# A nanobody against a Roseburia DUF4265 protein

A tryptophan on one of the target's strands is the landmark of this site, where acidic side chains lie among hydrophobic ones. The target is a DUF4265 domain-containing protein from an unclassified Roseburia, and the binder is a 117-residue nanobody. All structures and outcomes here are model predictions, untested by experiment.

Target: MKQQSKPKKSKKENNHMPGDWLYFAPENVTVRHIFDVLTNANDDTITASYEVEIWENAGVLEVGLSDGATLDIEQTEIPAKDEITAAFAKEHGCECVFLVTIKPEEFDIAKNAMQKIVASLGGLFCGDTEDFTPVL

Starting nanobody: EVQLVESGGGLVQPGGSLRLSCVGSGRIGDVRLMGWYRQAPGQEPEFLARISKRGWTGYADSVKGRFTISRDLAKSTVYLQMDYLKPEDTAVYYCNASKTYREPGAWGQGTQVTVSS

In silico complex, binder last:
């Protein structure tokens, strides 16, 4: 049985980009929707070879990228009484949140997948930091 | 190098509540996620809940609203509060500590929960 897991916490973003990200998405976005975006066999513009595993009941995607890089996406919830995070989501028209993990050195490879997700489903990726920076 | 010990299982009537505890030891500081799974006889293991170091939580739809995961970092302990228990919640409940999704984490030995009249 595969386990829910995330890569080790990355180093500080003082170098490049954080390893821990959030994806804030519009209402009703699920890991199935993200899976379909990344694996759309009918999209004649797909040029990336993503190897995507989905654990739908757990709300988890494991995305294999080029060169062995990975992007882990896990559905989560805004913590109760976290008014700052809730306000940020509402400000951006978002109701769903996913915990997203990449190794910082693999960010350039993961960026294309992240941008494809936003282009298809809306929302934004941001750093899992106190001020939600950077925004992608 | 991470060791987990579950406790708090037992027999409870339908509609009742239990709180499971999972005490971690060893190299627990490297763990990014703690979670709960269960397995009933003859069934595949089922994810229930997870919690990150920063307190982000995720729940399986089957238990959302009835189960609550929480964490006491000072005690290296993760809890699963289970309310409104049903006979179908009967299973062995396992705690898991994970470093990454692709690497096997540590598992406890499990604690039995039985929901029956």

Numbering runs sequentially along each chain, without an antibody scheme. Replacements always refer to the binder, and each round is compared with the current lead.

## CDR2 and the patch around target P79

Round 1 examines W56F+T57L+T100R. Predicted binding is enhanced, and this becomes the current lead.

In CDR2, W56 lies against target L22, T76, E77, P79 and V97 and hydrogen-bonds to D128. F56 gives up that bond and settles among L22, T76, I78, P79, T85 and L99, a largely nonpolar patch that plausibly suits a plain ring. L57 keeps the backbone bond to target T76 and adds one to E77. In CDR3, R100 reaches target D20 and T101, where threonine had no lasting contact, while binder R32 shifts its salt bridge from D20 to E74. No single replacement can take the credit.

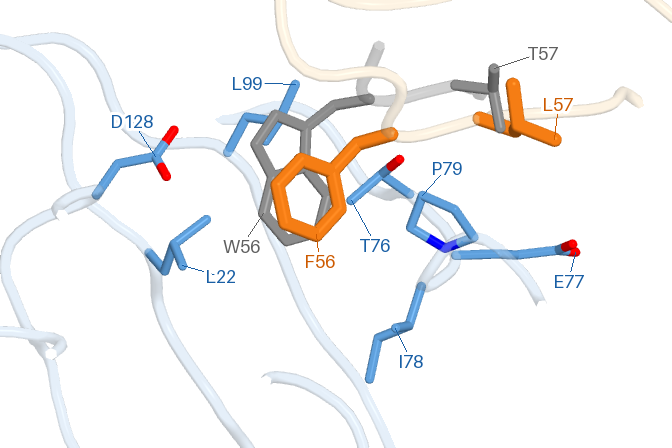
W56F and T57L near target L22, T76, P79 and L99, with old side chains gray, new ones orange and target residues blue. Here and below, any dashes link polar atoms that lie close in one sampled model; the text counts only contacts that most of the models share.

Round 2 looks at R32S+G55P+F56I. The predicted call is sharply reduced binding.

The variant cannot be placed reliably on the target. Serine lacks the charge that CDR1's R32 offers target E74, and isoleucine lacks F56's flat ring. Proline also constrains the CDR2 backbone beside target P79. Any of these could be responsible.

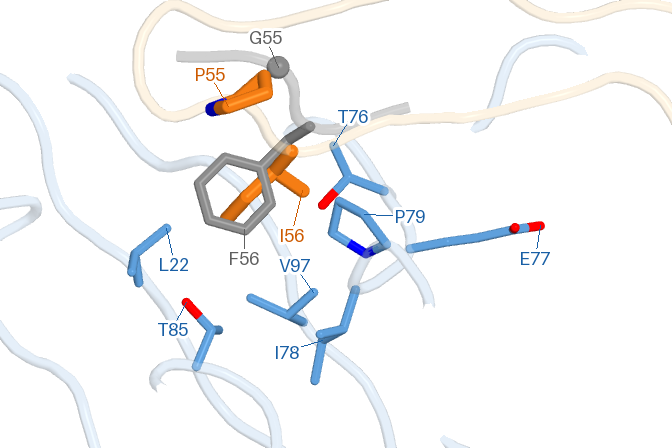
F56I and G55P beside target L22, T76, I78 and P79.

## CDR3 and the acidic strands

In round 3, Y101E+P104T is a predicted loss for binding.

Binder Y101 rests on target T101, I102 and K103, whereas glutamate finds no stable partner. Binder position 104 has none before or after, and binder R32 swings from target E74 back to D20. Trading a ring for a negative charge near an acidic surface is the likelier cause, though it is not isolated.

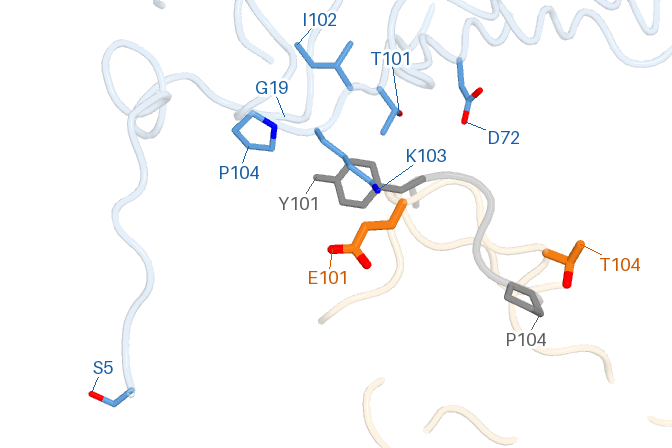
Y101E and P104T with target D72, T101, I102 and K103.

Round 4, S52N+R102T+P104L, is computed to be strongly unfavorable for binding.

No dependable complex emerges. In the current lead, binder R102 lies along target E62 and T70, bonds to the V63 backbone and pairs with D72. Threonine has neither that reach nor that charge. Asparagine may also crowd the spot where CDR2's S52 grazes target L99, so the cause stays open.

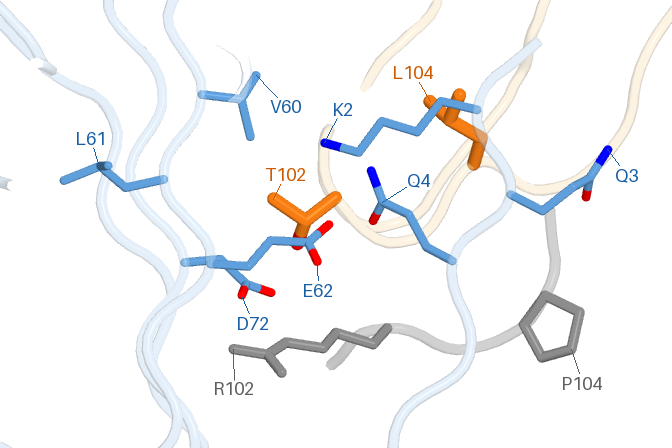
R102T and P104L laid onto the earlier design's pose, near target V60, E62 and D72.

## The CDR2 strand and its turn

Round 5 flags R50H+P104Q for a predicted affinity loss.

Binder R50 donates hydrogen bonds to the backbone of target A58 and Q75 and lies against E74. Histidine, shorter and mostly uncharged, only brushes E74, and binder R102 loses its salt bridge to target D72. Q104 makes no lasting contact, just like the proline, which points toward position 50 as the cause.

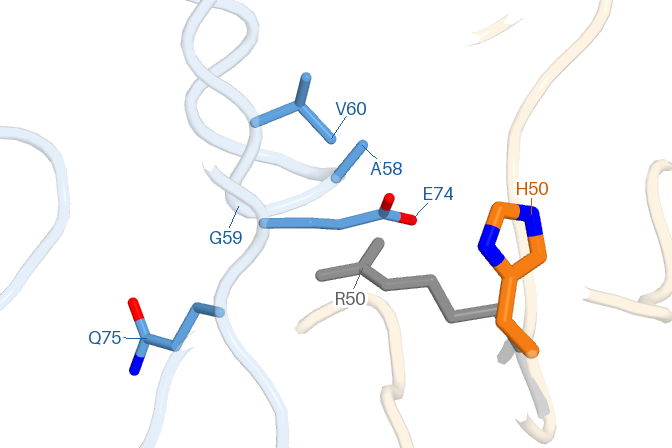
R50H near target A58, G59, E74 and Q75.

Round 6 examines L57Y. Modelled binding is enhanced, and the tyrosine is carried forward.

Y57 keeps the backbone pairing with target E77, drops the bond to T76, and lays its side chain over E77 and P79. Aromatic rings often sit well against proline, and this added packing probably explains the gain. With only one replacement, the credit belongs to this position.

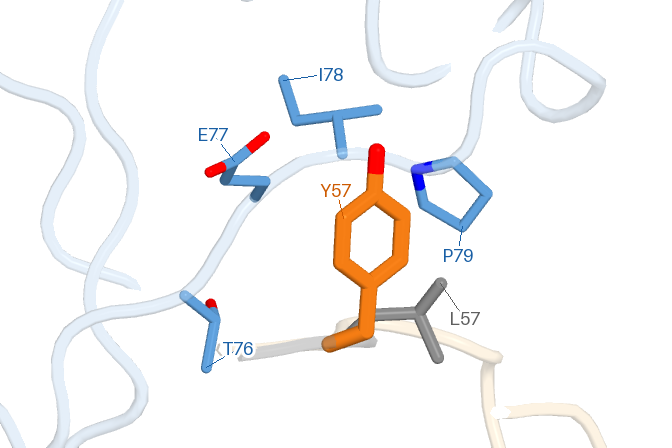
L57Y beside target T76, E77, I78 and P79.

Round 7 looks at R32N+R50K+R102I. The predicted call is essentially unchanged binding, so the current lead stays.

K50 retains the bonds to the backbone of target A58 and Q75, loses one to G59, and forms a salt bridge with E74. A long, positive donor appears able to do what histidine could not. Binder R32 and R102 only skim the target in the current lead, so there may be little to lose: N32 makes glancing contacts and I102 no persistent ones.

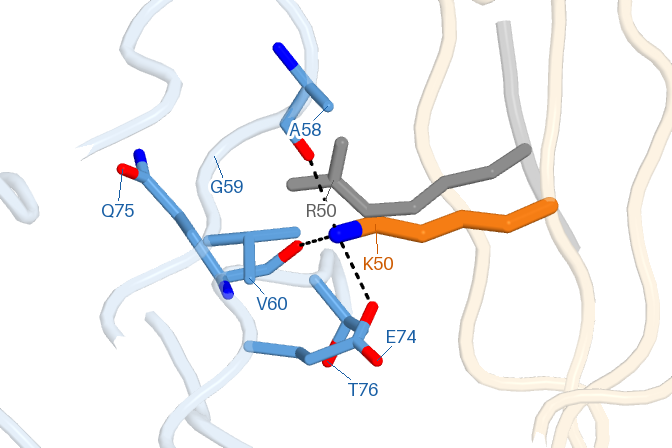
R50K among target A58, G59, E74 and Q75.

In round 8, G55A is predicted to be binding-neutral and is not kept.

Glycine and alanine both just brush target E77 and P79. The CDR2 turn seems to have room for a methyl group but gains nothing from it.

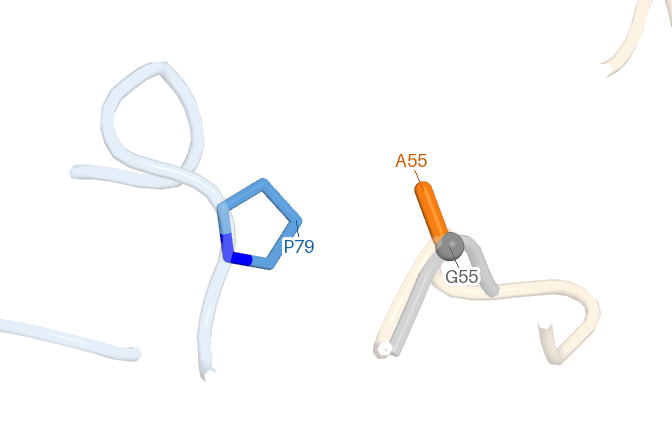
G55A next to target P79.

Round 9, R50P+F56Y, is computed to be strongly unfavorable for binding.

The model finds no trustworthy binding arrangement. Proline cannot supply R50's bonds to target A58, G59 and Q75, and it may distort the binder's strand. Tyrosine brings a hydroxyl into the patch around target L22, V97 and L99. The two effects cannot be separated.

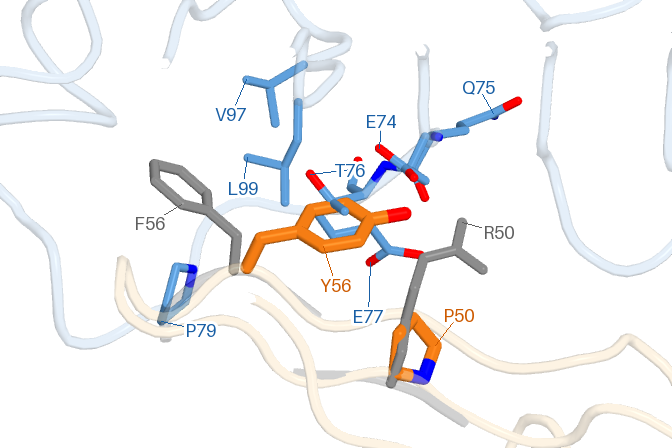
F56Y and R50P laid onto the earlier design's pose, near target E74, Q75, P79 and L99.

## CDR3 and the face around target W55

Round 10 flags R102K as a probable no-op for predicted affinity, and it is not adopted.

The arginine only grazes target E62, and the lysine only grazes G68. Elsewhere, binder S52 gains contact with target L99 and binder Y101 with target T70, to no net benefit. As in round 7, position 102 seems to contribute little in this lead.

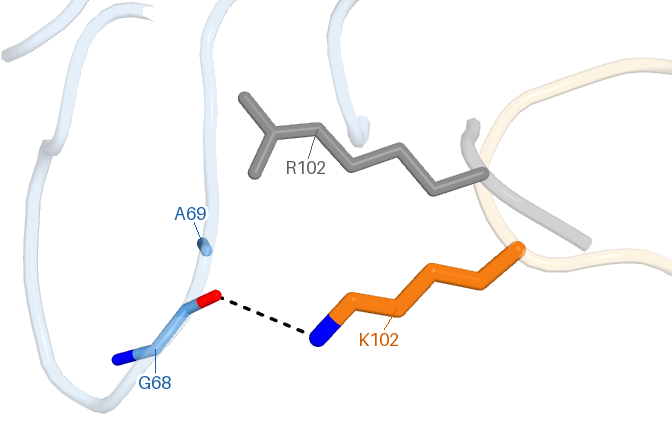
R102K near target G68 and A69, with the old binder laid onto the new pose.

Round 11 examines R100N+Y101F. Predicted binding is enhanced, and both replacements enter the current lead.

CDR3 rearranges. N100 rests on target D72 in place of R100's contacts with D20 and T101, which binder K99 takes over. Y101 has been only loosely engaged, but F101 sits on target W55, A58 and V60 and bonds to E74 through its backbone. Binder R50 also gains a salt bridge to E74. A nonpolar ring plausibly suits this face, although the starting tyrosine also reached W55 and V60, so the change at 100 may matter as much.

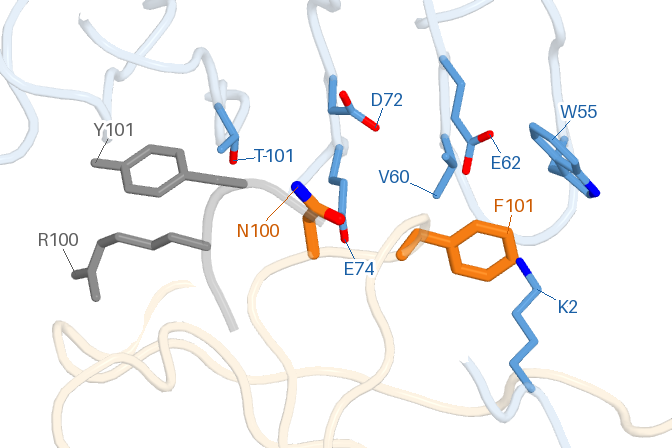
Y101F and R100N near target W55, V60, D72 and E74, with the old binder laid onto the new pose.

## The edges of the interface

Round 12 looks at R54P+R102Y+P104V. The predicted call is greatly reduced binding.

No credible pose results. In CDR2, R54 bonds to the backbone of target T129 and lies on F132, both probably beyond proline's reach. Binder R102 now engages target E62, T70 and D72 again, and tyrosine cannot keep its salt bridge to D72. Binder P104 has no stable contact to lose, though valine could alter the loop's shape.

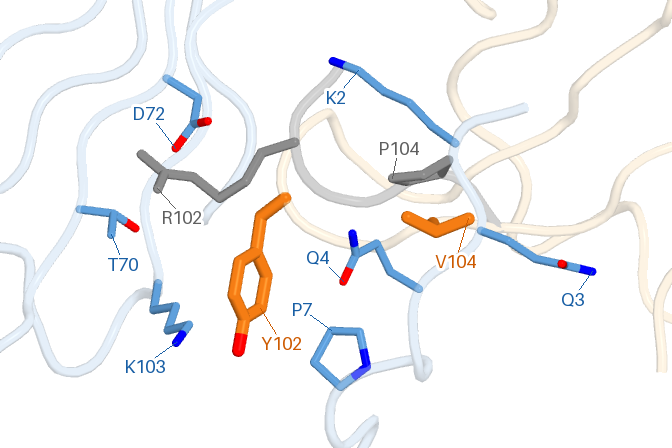
R102Y and P104V laid onto the earlier design's pose, near target T70, D72 and K103.

In round 13, R50A+F56T is a large predicted loss for binding.

The variant has no reliable placement. Alanine removes the charge and donors that R50 presents to target E74 and the nearby backbone. Threonine is small and polar for the patch F56 covers. Weakening both anchors together likely accounts for the result.

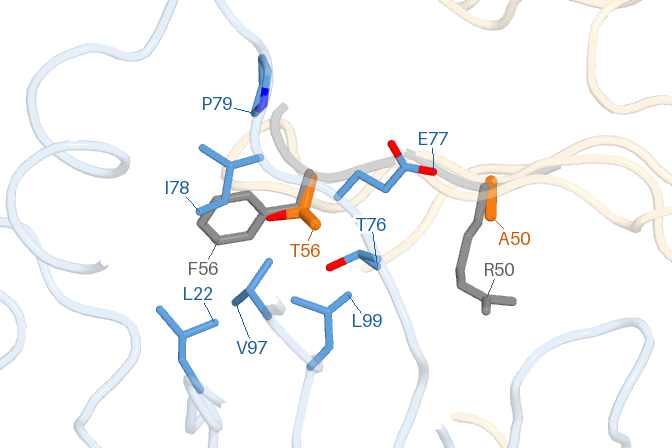
F56T and R50A laid onto the earlier design's pose, near target L22, T76, P79 and L99.

Round 14, E103D, is computed to be neutral for binding and is left out.

Neither acid at this CDR3 position holds a target contact, so shortening it seems immaterial. Binder S52 picks up target L99 without a clear benefit.

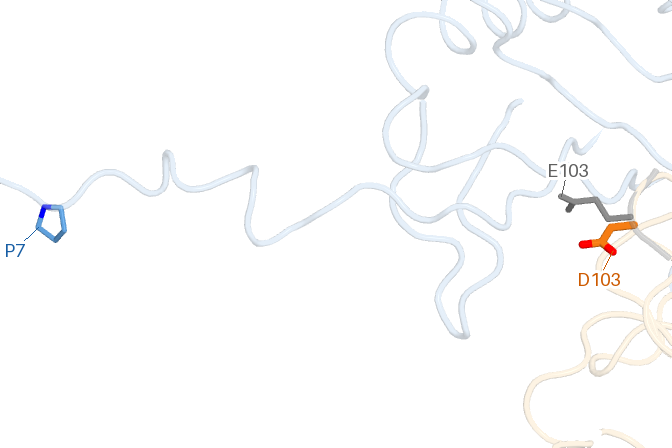
E103D near target P7.

Round 15 flags Y59T as a probable no-op for predicted affinity, and the current lead stands.

Both CDR2 side chains make only fleeting contact with target N57, which suggests the ring adds little here.

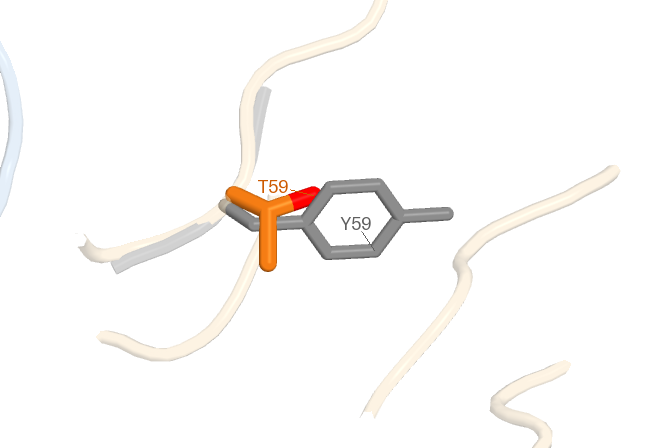
Y59T, with no target residue close enough to be drawn.

## What the target wants

The best design is the lead from round 11. It differs from the start by W56F+T57Y+T100N+Y101F, and it is predicted to bind far better, with a confidently modelled interface.

Final nanobody: EVQLVESGGGLVQPGGSLRLSCVGSGRIGDVRLMGWYRQAPGQEPEFLARISKRGFYGYADSVKGRFTISRDLAKSTVYLQMDYLKPEDTAVYYCNASKNFREPGAWGQGTQVTVSS

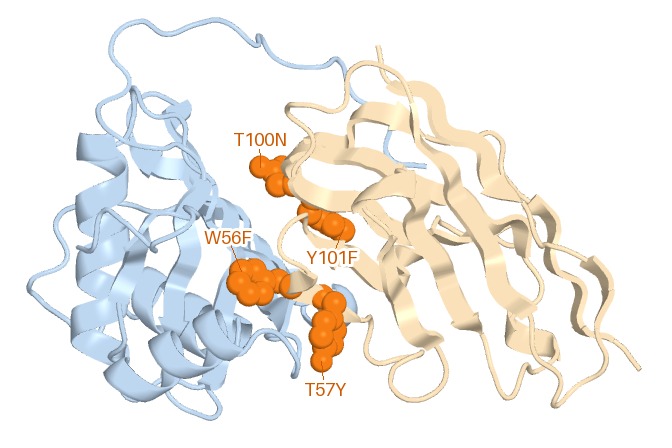
The final complex, with the target pale blue, the binder pale orange and side chains that differ from the start as orange spheres.

The predictions favor aromatic rings at three binder positions. F56 covers the patch around target L22, I78, V97 and L99, Y57 lies over E77 and P79, and F101, together with N100, meets the W55 face. Only Y57 is supported by a single replacement.

They also favor a long, positive donor at binder 50, arginine or lysine, facing target E74 and the backbone of A58 and Q75. In the final model, binder R32, K99 and R102 pair with target D20, D128 and D72, and R54 rests on F132, although 32 and 102 accept uncharged residues in an earlier lead. Mild changes at binder 55, 59 and 103 make little difference.

The predictions argue against short side chains at binder 50, a negative charge at 101, isoleucine, threonine or tyrosine at 56, and new prolines in CDR2. Each warning comes from combined replacements, so none is established alone.